User: The target is the type III secretion chaperone SycN, from Hyphomicrobiales.

Target sequence: MAFSDRASQTIGLFAGSLGLSATPAADGSFSFAFERSGLLTLTASEDGERCLASLAKRPVRLDERVERRVIELAGPDPSTRRFLSAGLDRGGSVVVAVSIDDDELDLPILEACLQQLISAQSAIG

Starting antibody heavy (HC) and light (LC) variable domains, each numbered sequentially: VH: QVQLQQSGAELAKPGASVNLSCKASGYSLTLQAMHWVKQRPGQGLEWIGYILLFLNKISYNQQFKDKATLTADKSSSTAYMQLSRLTYEDSSVYYCARLRTSELSLIKGSAVWGTGTTVTVSS VL: DVLMTQIPLSLPVSLGDQASISCRSSQNLLDSNGNIYLEWYLQKPGQSPKLLIYKASNRASGVPDRFSGSGSGTDFTLKISRVEAEDLGVYYCFQSLQSTSTFGSGTKLEIK

Modelled complex:
Amino acid sequence: MAFSDRASQTIGLFAGSLGLSATPAADGSFSFAFERSGLLTLTASEDGERCLASLAKRPVRLDERVERRVIELAGPDPSTRRFLSAGLDRGGSVVVAVSIDDDELDLPILEACLQQLISAQSAIG
Amino acid sequence: QVQLQQSGAELAKPGASVNLSCKASGYSLTLQAMHWVKQRPGQGLEWIGYILLFLNKISYNQQFKDKATLTADKSSSTAYMQLSRLTYEDSSVYYCARLRTSELSLIKGSAVWGTGTTVTVSS
Amino acid sequence: DVLMTQIPLSLPVSLGDQASISCRSSQNLLDSNGNIYLEWYLQKPGQSPKLLIYKASNRASGVPDRFSGSGSGTDFTLKISRVEAEDLGVYYCFQSLQSTSTFGSGTKLEIK
């Protein structure tokens, strides 16, 4: 699966704003590892019409409170209208994600989604 | 290539204010914090604070809260520090730096320092 | 606030000596993910500081392997196995555990 040329160009601008060059993985995804905020991964949908932006971060302590907050946090965000997916991966990391339509994916939208993902991770702890 | 260009030397009188600037190139100020550091002649480094536009976050060393004001302009990729009510103790070199301290610091990121701006407070 | 105590303040050496610089923090610099928020910087005369070591023990790009960092928790050490003339200057430890940061007072590495 591959991003459109426009989406790849946007991801390149995002990487450039971090002082990096964007290099896709073998599956076409792009990853950005933040020391404190977690692993951001940008993945093209199978039909190529959407970008899934996911942020994975290990909680300070994985317990029932974290699990409850994950369940409570998932769902439509009233302020952004984007559905926030939330769950736990097999390694014990909390993963939050939003989907961005390919034709809407530009640098301001990607930054807004990243901000939403970071805020969601902070609420879960 | 990531670079930080600092404004030129400042000469000011006690009680005045000065504005220092730091222009970032090779990356955007939006996603990465800009730090400011003071160094008096022949003395050590003192961390002043940082500004991170992405999160509307400004963090100060408590000793500098009433001395320094940090701002930044995304469109010009420039960070600013205003020093107010200057005294002779404010005569120093002031560095801007992109350090590894912020929510969006990269695991493999490096530190980048400006060349410093000398402020001289003299009557 | 996190206090950083750096010892010694001055370290006179002969070229080729081993040098050891200590830094102690008032708080544990290890986070829950195993990251240690301790860095070492070198400032040569007339220059801006340059990062040598991050996360207590990782050498920054271009830093010779004669520099090594160690320690965890609150006690940290920078070692230079064979001091060269280009290593002279002031070394600073730096903590960035939370939203505020602190430099140590500095250690001047100089010729005897």

Expert: All structures and changes in binding discussed here are computed, with none measured.

User: The first round pairs HC Gln32→Tyr in CDR-H1 with HC Glu103→Asn in CDR-H3. What happens?

Expert: The design is far less likely to bind, by the model. Gln32 grazed target Leu18, and Glu103 made a backbone hydrogen bond to target Ser37. The variant has no reliable pose, so neither substitution can be singled out. The starting design remains the parent sequence.

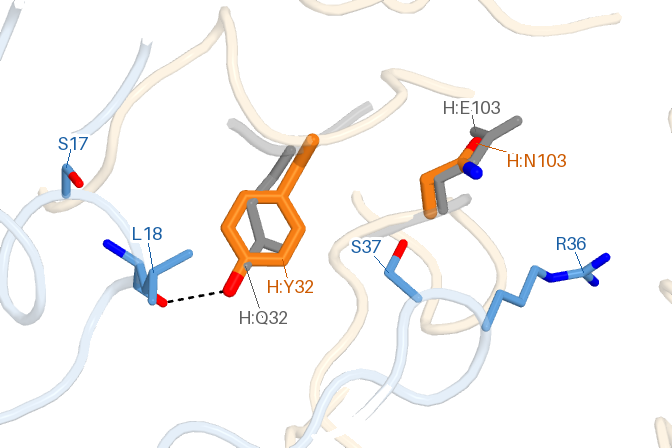
HC Gln32→Tyr and Glu103→Asn near target Ser17, Leu18, Arg36 and Ser37, with old side chains gray, new ones orange and target residues blue. These views use one predicted model apiece and draw its polar contacts as dashes; some don't hold up in repeat predictions, and the text doesn't count them.

User: What about HC Gly26→Gln in CDR-H1?

Expert: It is expected to hurt and is dropped. Glycine brushed target Gly16 and Gly19, while glutamine finds no lasting partner. Neighboring residues gain contacts, but HC Ser28 loses its packing and backbone hydrogen bond with target Ser17. Replacing the flexible glycine may reshape the loop.

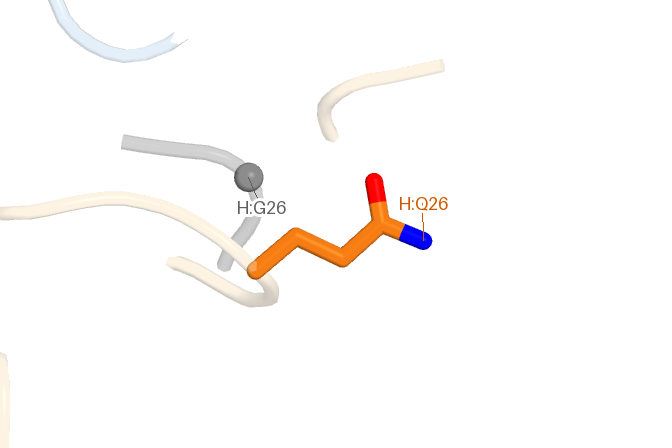
HC Gly26→Gln, with the old binder laid onto the new pose and no target residue close enough to draw.

User: And HC Phe54→Ile in CDR-H2 with HC Ser105→Gly in CDR-H3?

Expert: The modelled interface deteriorates, so the parent sequence stays. Isoleucine keeps phenylalanine's contacts with target Leu114 and Gln115 but loses Glu111. Ser105's backbone hydrogen bond to target Glu35 disappears, as does HC Ile107's to target Ala33. Glycine may loosen this backbone pairing, though either substitution could be responsible.

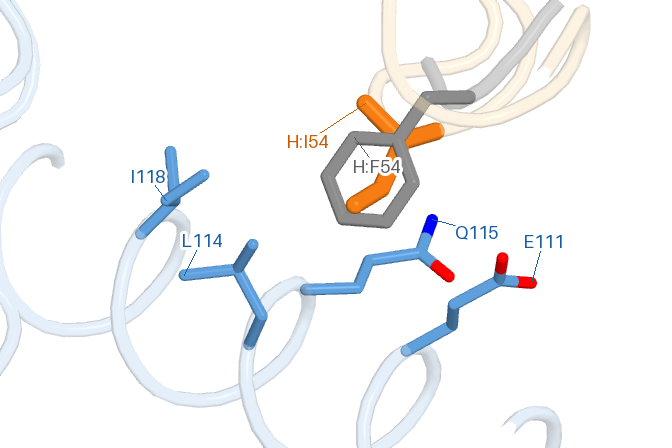
HC Phe54→Ile beside target Glu111, Leu114, Gln115 and Ile118.

User: How do HC Leu31→Asp, Phe54→Leu and Ile107→Pro fare, one in each heavy-chain CDR?

Expert: Together they are expected to hurt, and are discarded. Asp31 hydrogen-bonds to target Ser17, but gives up leucine's packing on Phe14 and brings a negative charge near Glu111. Leu54 loses target Gln115. Pro107, which has no backbone NH, loses the hydrogen bond to target Ala33 and rests on Gly19 instead. The pose shifts too, making blame hard to assign.

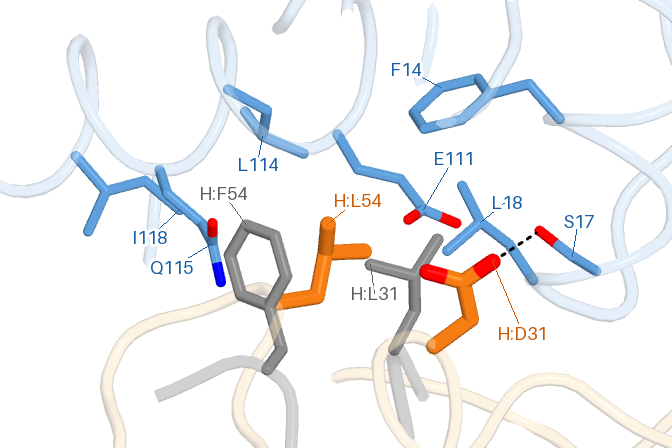
HC Leu31→Asp and Phe54→Leu among target Phe14, Leu18, Glu111, Leu114 and Gln115.

User: What follows from HC Thr101→Ala and Ile107→Lys in CDR-H3, plus LC Tyr37→Asn in CDR-L1?

Expert: The modelled interface improves, and this becomes the parent sequence. Ala101, like threonine, only grazes target Arg36. Lys107 loses isoleucine's packing on target Phe34 but keeps the backbone bond to Ala33 and lies against Glu35, whose charge may suit it. Asn37 trades packing on target Glu35 and Arg36 for a hydrogen bond to Arg36. The credit belongs to the group.

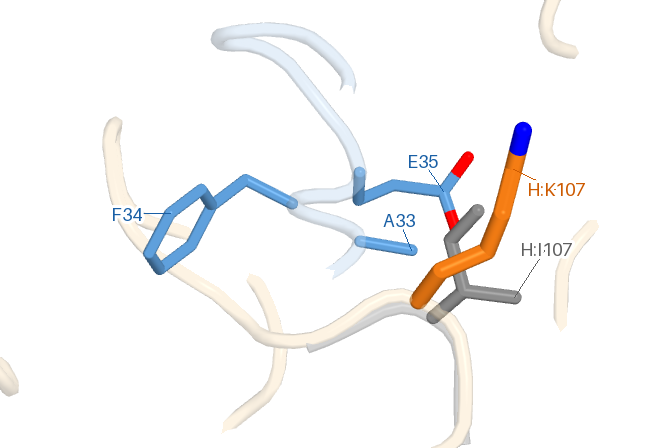
HC Ile107→Lys beside target Ala33, Phe34 and Glu35.

User: What does HC Leu31→Val do alone?

Expert: By the model, binding becomes much less likely, and leucine stays. It packed against target Phe14 and Leu18, whereas the valine variant has no dependable pose. The shorter side chain probably cannot fill this hydrophobic patch.

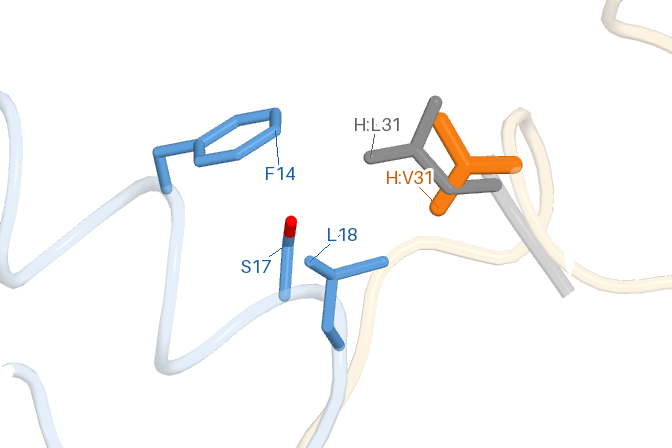
HC Leu31→Val near target Phe14, Ser17 and Leu18.

User: How about HC Gly26→Ser, HC Arg98→Lys at the base of CDR-H3, and LC Asn35→Leu in CDR-L1?

Expert: This set is expected to hurt and is not kept. Position 26 remains peripheral, and Lys98 loses arginine's faint contact with target Leu18. Leu35 packs on target Glu35 and Arg36 but cannot make asparagine's hydrogen bond to Glu35, while LC Ser96 loses its bonds to Arg36. Those polar losses are a plausible cause, though no substitution is isolated.

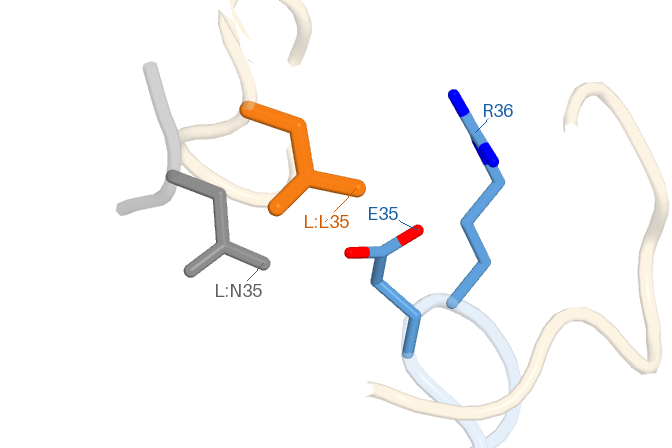
LC Asn35→Leu beside target Glu35 and Arg36.

User: And HC Ser102→Glu in CDR-H3?

Expert: The modelled interface deteriorates sharply, so serine stays. Both residues merely brush target Arg36, and no salt bridge forms. HC Leu106 loses target Leu18, and LC Ser96 loses a hydrogen bond to Arg36. Despite gains elsewhere, the larger, charged side chain may unsettle the loop.

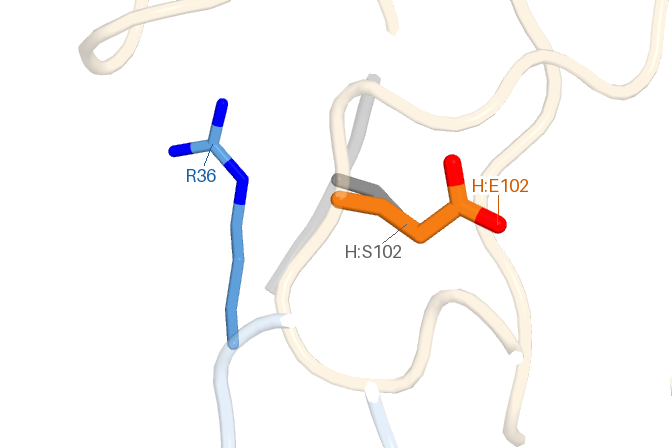
HC Ser102→Glu near target Arg36.

User: What about HC Tyr27→Trp in CDR-H1 with HC Lys107→Leu?

Expert: The pair makes binding less likely, by the model, and is dropped. Tryptophan skims target Gly16 through Gly19 as tyrosine did, and leucine retains lysine's contacts with target Ala33 and Glu35. HC Leu106 does lose target Leu18. Removing the positive charge near Glu35 might matter, but so might the larger ring.

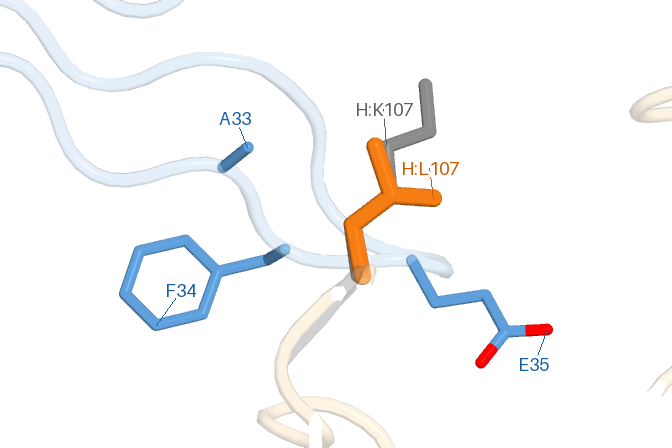
HC Lys107→Leu beside target Ala33, Phe34 and Glu35.

User: And HC Tyr27→Ala by itself?

Expert: It is expected to hurt, so tyrosine is retained. The light contacts with target Gly16 through Gly19 are unchanged and do not explain the result. Tyrosine may support the shape of CDR-H1.

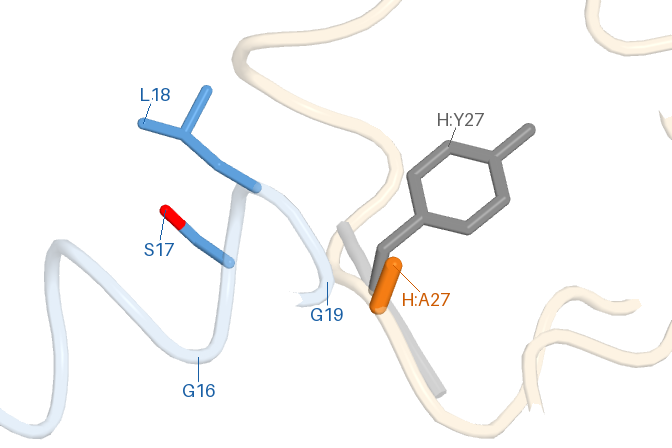
HC Tyr27→Ala near target Gly16, Ser17, Leu18 and Gly19.

User: What happens with HC Leu106→Ser in CDR-H3?

Expert: The design becomes far less likely to bind, by the model, and the parent sequence stands. Leucine nestled among target Leu18, Leu20 and Phe34, while the small, polar serine only grazes Ala33 and Glu35. HC Lys107 also loses its backbone bond to target Ala33, suggesting that leucine anchors this stretch.

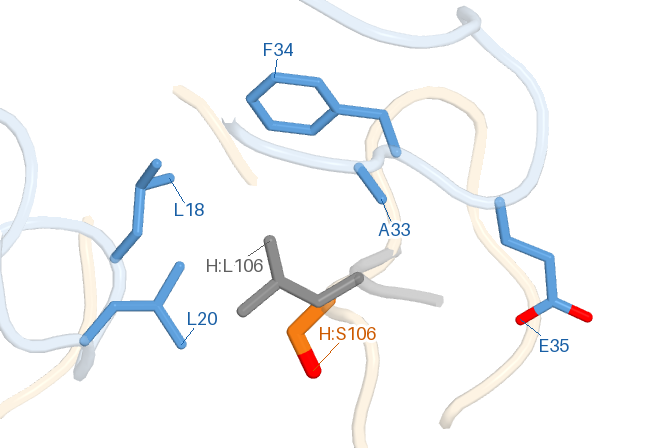
HC Leu106→Ser with target Leu18, Leu20, Ala33, Phe34 and Glu35.

User: What about HC Phe54→Leu on its own?

Expert: This is expected to help, and it enters the parent sequence. Leucine preserves the packing on target Glu111, Leu114 and Gln115, along with the backbone hydrogen bond to Gln115. Neighboring HC Leu55 now packs on target Ile118, so the smaller hydrophobic side chain may let the loop settle against the helix. Its earlier companions probably masked this benefit.

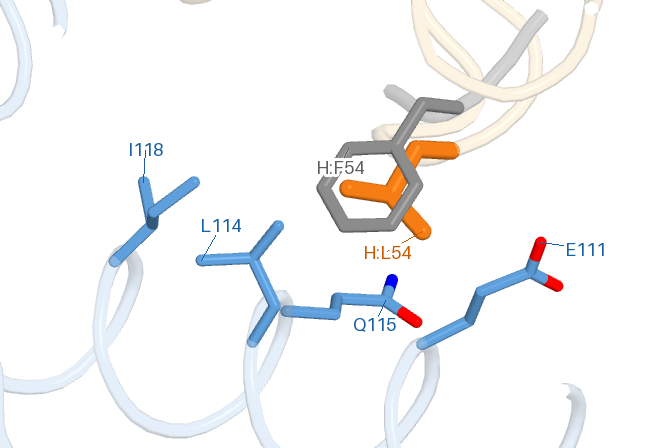
HC Phe54→Leu against target Glu111, Leu114, Gln115 and Ile118.

User: How do HC Tyr27→Arg, HC Leu54→Val and LC Asn33→Ile in CDR-L1 fare?

Expert: The modelled interface deteriorates badly, and none is kept. Arg27 packs on target Gly19, which tyrosine only skimmed, but HC Ser28 comes away from target Ser17. Val54 keeps only target Glu111, losing Leu114 and Gln115, perhaps through insufficient reach. Ile33 stays peripheral, like asparagine. Their separate effects are unknown.

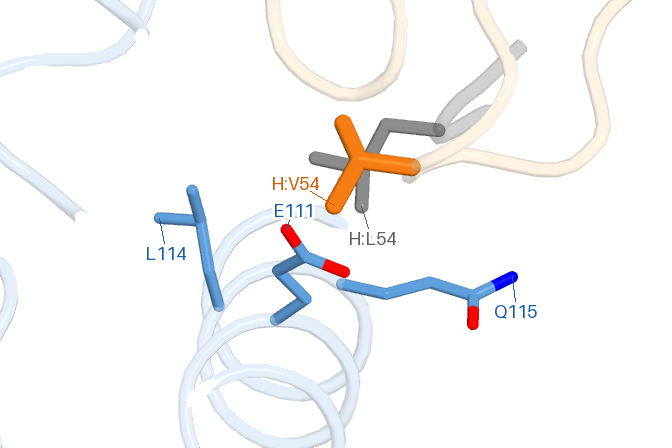
HC Leu54→Val near target Glu111, Leu114 and Gln115.

User: And HC Ser28→Glu in CDR-H1 with LC Asn35→Gln?

Expert: They are expected to hurt considerably, leaving the parent sequence unchanged. Glu28 keeps serine's packing and backbone bond with target Ser17, while the longer Gln35 loses asparagine's hydrogen bond to target Glu35. That loss or the added negative charge could contribute, but the contacts hardly account for so large a drop.

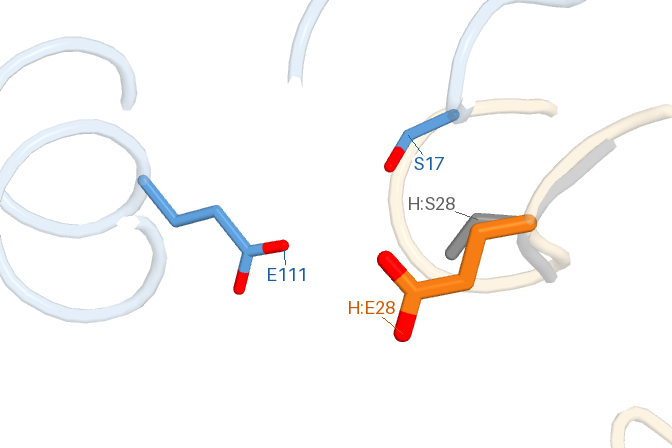
HC Ser28→Glu with target Ser17 and Glu111.

User: What does the reversion LC Asn37→Tyr do?

Expert: The modelled interface is about as good as before, and the parent sequence keeps asparagine. Packing on target Arg36 replaces the hydrogen bond to it, and LC Ser32 loses target Val60. Either way of meeting the arginine seems acceptable.

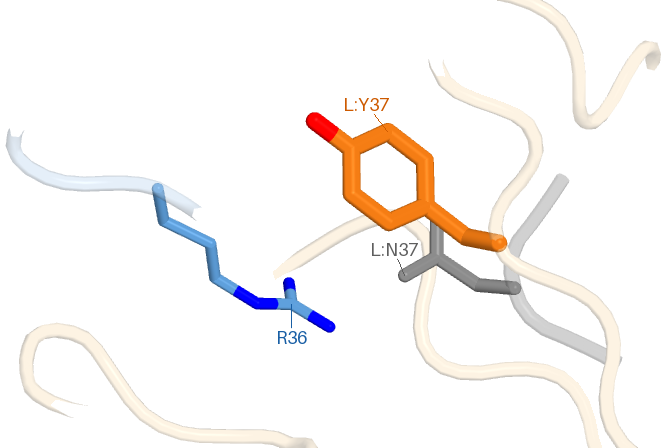
LC Asn37→Tyr beside target Arg36.

User: What if LC Asn37→Tyr comes with LC Asn33→Asp?

Expert: Now the design is more likely to bind, by the model, and both join the parent sequence. Tyr37 replaces the hydrogen bond with packing on target Glu35 and Arg36. Asp33 only brushes target Glu35, where asparagine also grazed Arg36 and Lys57. Since tyrosine alone was neutral, the gain appears to need aspartate, alone or in combination, though its contacts do not show why.

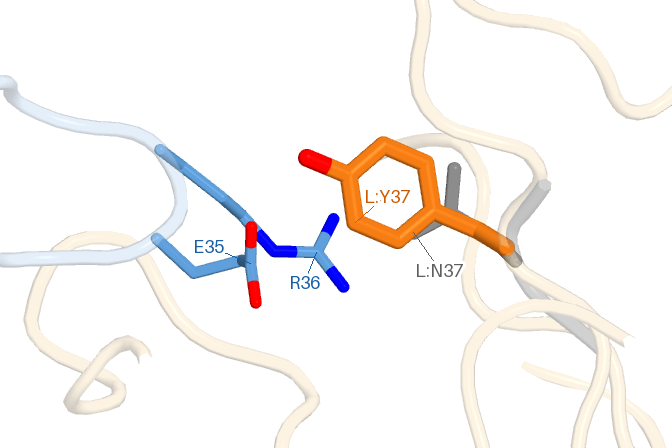
LC Asn37→Tyr against target Glu35 and Arg36.

User: What about HC Leu31→Trp?

Expert: The modelled interface deteriorates greatly, so leucine remains. Tryptophan keeps the packing on target Phe14, Ser17 and Leu18 and extends to Glu111 and Leu114, so lost contacts are not the explanation. Since valine also fared poorly, this site probably needs a close match in size and shape.

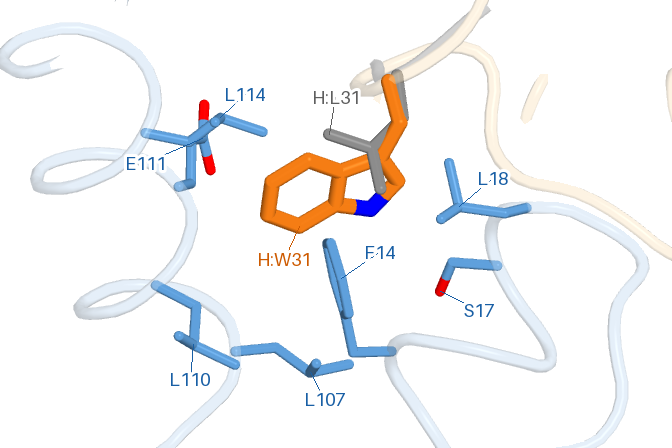
HC Leu31→Trp among target Phe14, Ser17, Leu18, Glu111 and Leu114.

User: Which design is best overall, and what does this target want?

Expert: The best carries HC Phe54→Leu, Thr101→Ala and Ile107→Lys, plus LC Asn33→Asp, with LC Tyr37 restored. By the model, it is far more likely to bind than the start, and its interface is confidently predicted.

Final sequences: VH: QVQLQQSGAELAKPGASVNLSCKASGYSLTLQAMHWVKQRPGQGLEWIGYILLLLNKISYNQQFKDKATLTADKSSSTAYMQLSRLTYEDSSVYYCARLRASELSLKKGSAVWGTGTTVTVSS VL: DVLMTQIPLSLPVSLGDQASISCRSSQNLLDSDGNIYLEWYLQKPGQSPKLLIYKASNRASGVPDRFSGSGSGTDFTLKISRVEAEDLGVYYCFQSLQSTSTFGSGTKLEIK

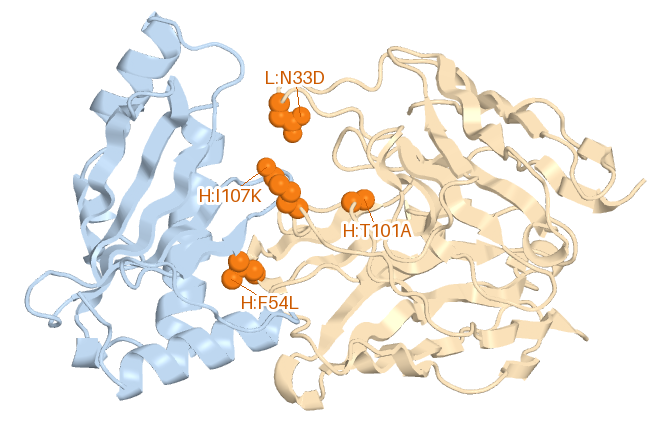
The whole final complex, with the target pale blue, the binder pale orange and side chains that differ from the start as orange spheres.

The predictions favor medium-sized hydrophobic side chains at the core: HC Leu31 on target Phe14 and Leu18, HC Leu106 among target Leu18, Leu20 and Phe34, and HC Leu54 and Leu55 along the target helix bearing Leu114, Gln115 and Ile118.

Around this core, the favored design keeps backbone hydrogen bonds from HC Ser28, Ser105 and Lys107 to target Ser17, Glu35 and Ala33, respectively. Target Glu35 takes positive or polar partners, namely HC Arg100, LC Lys55 and LC Asn35, while target Glu111 pairs with HC Lys74. Target Arg36 accepts packing from LC Tyr37 and hydrogen bonds from LC Ser96 and Leu97.

The predictions argue against shrinking or enlarging HC Leu31, putting a small polar residue at HC 106, placing glutamate at HC 102, or replacing HC Gly26 or Tyr27, despite their light contacts. Glycine at HC 105, proline at HC 107 and replacements for LC Asn35 also look unfavorable, though they appeared only alongside other substitutions.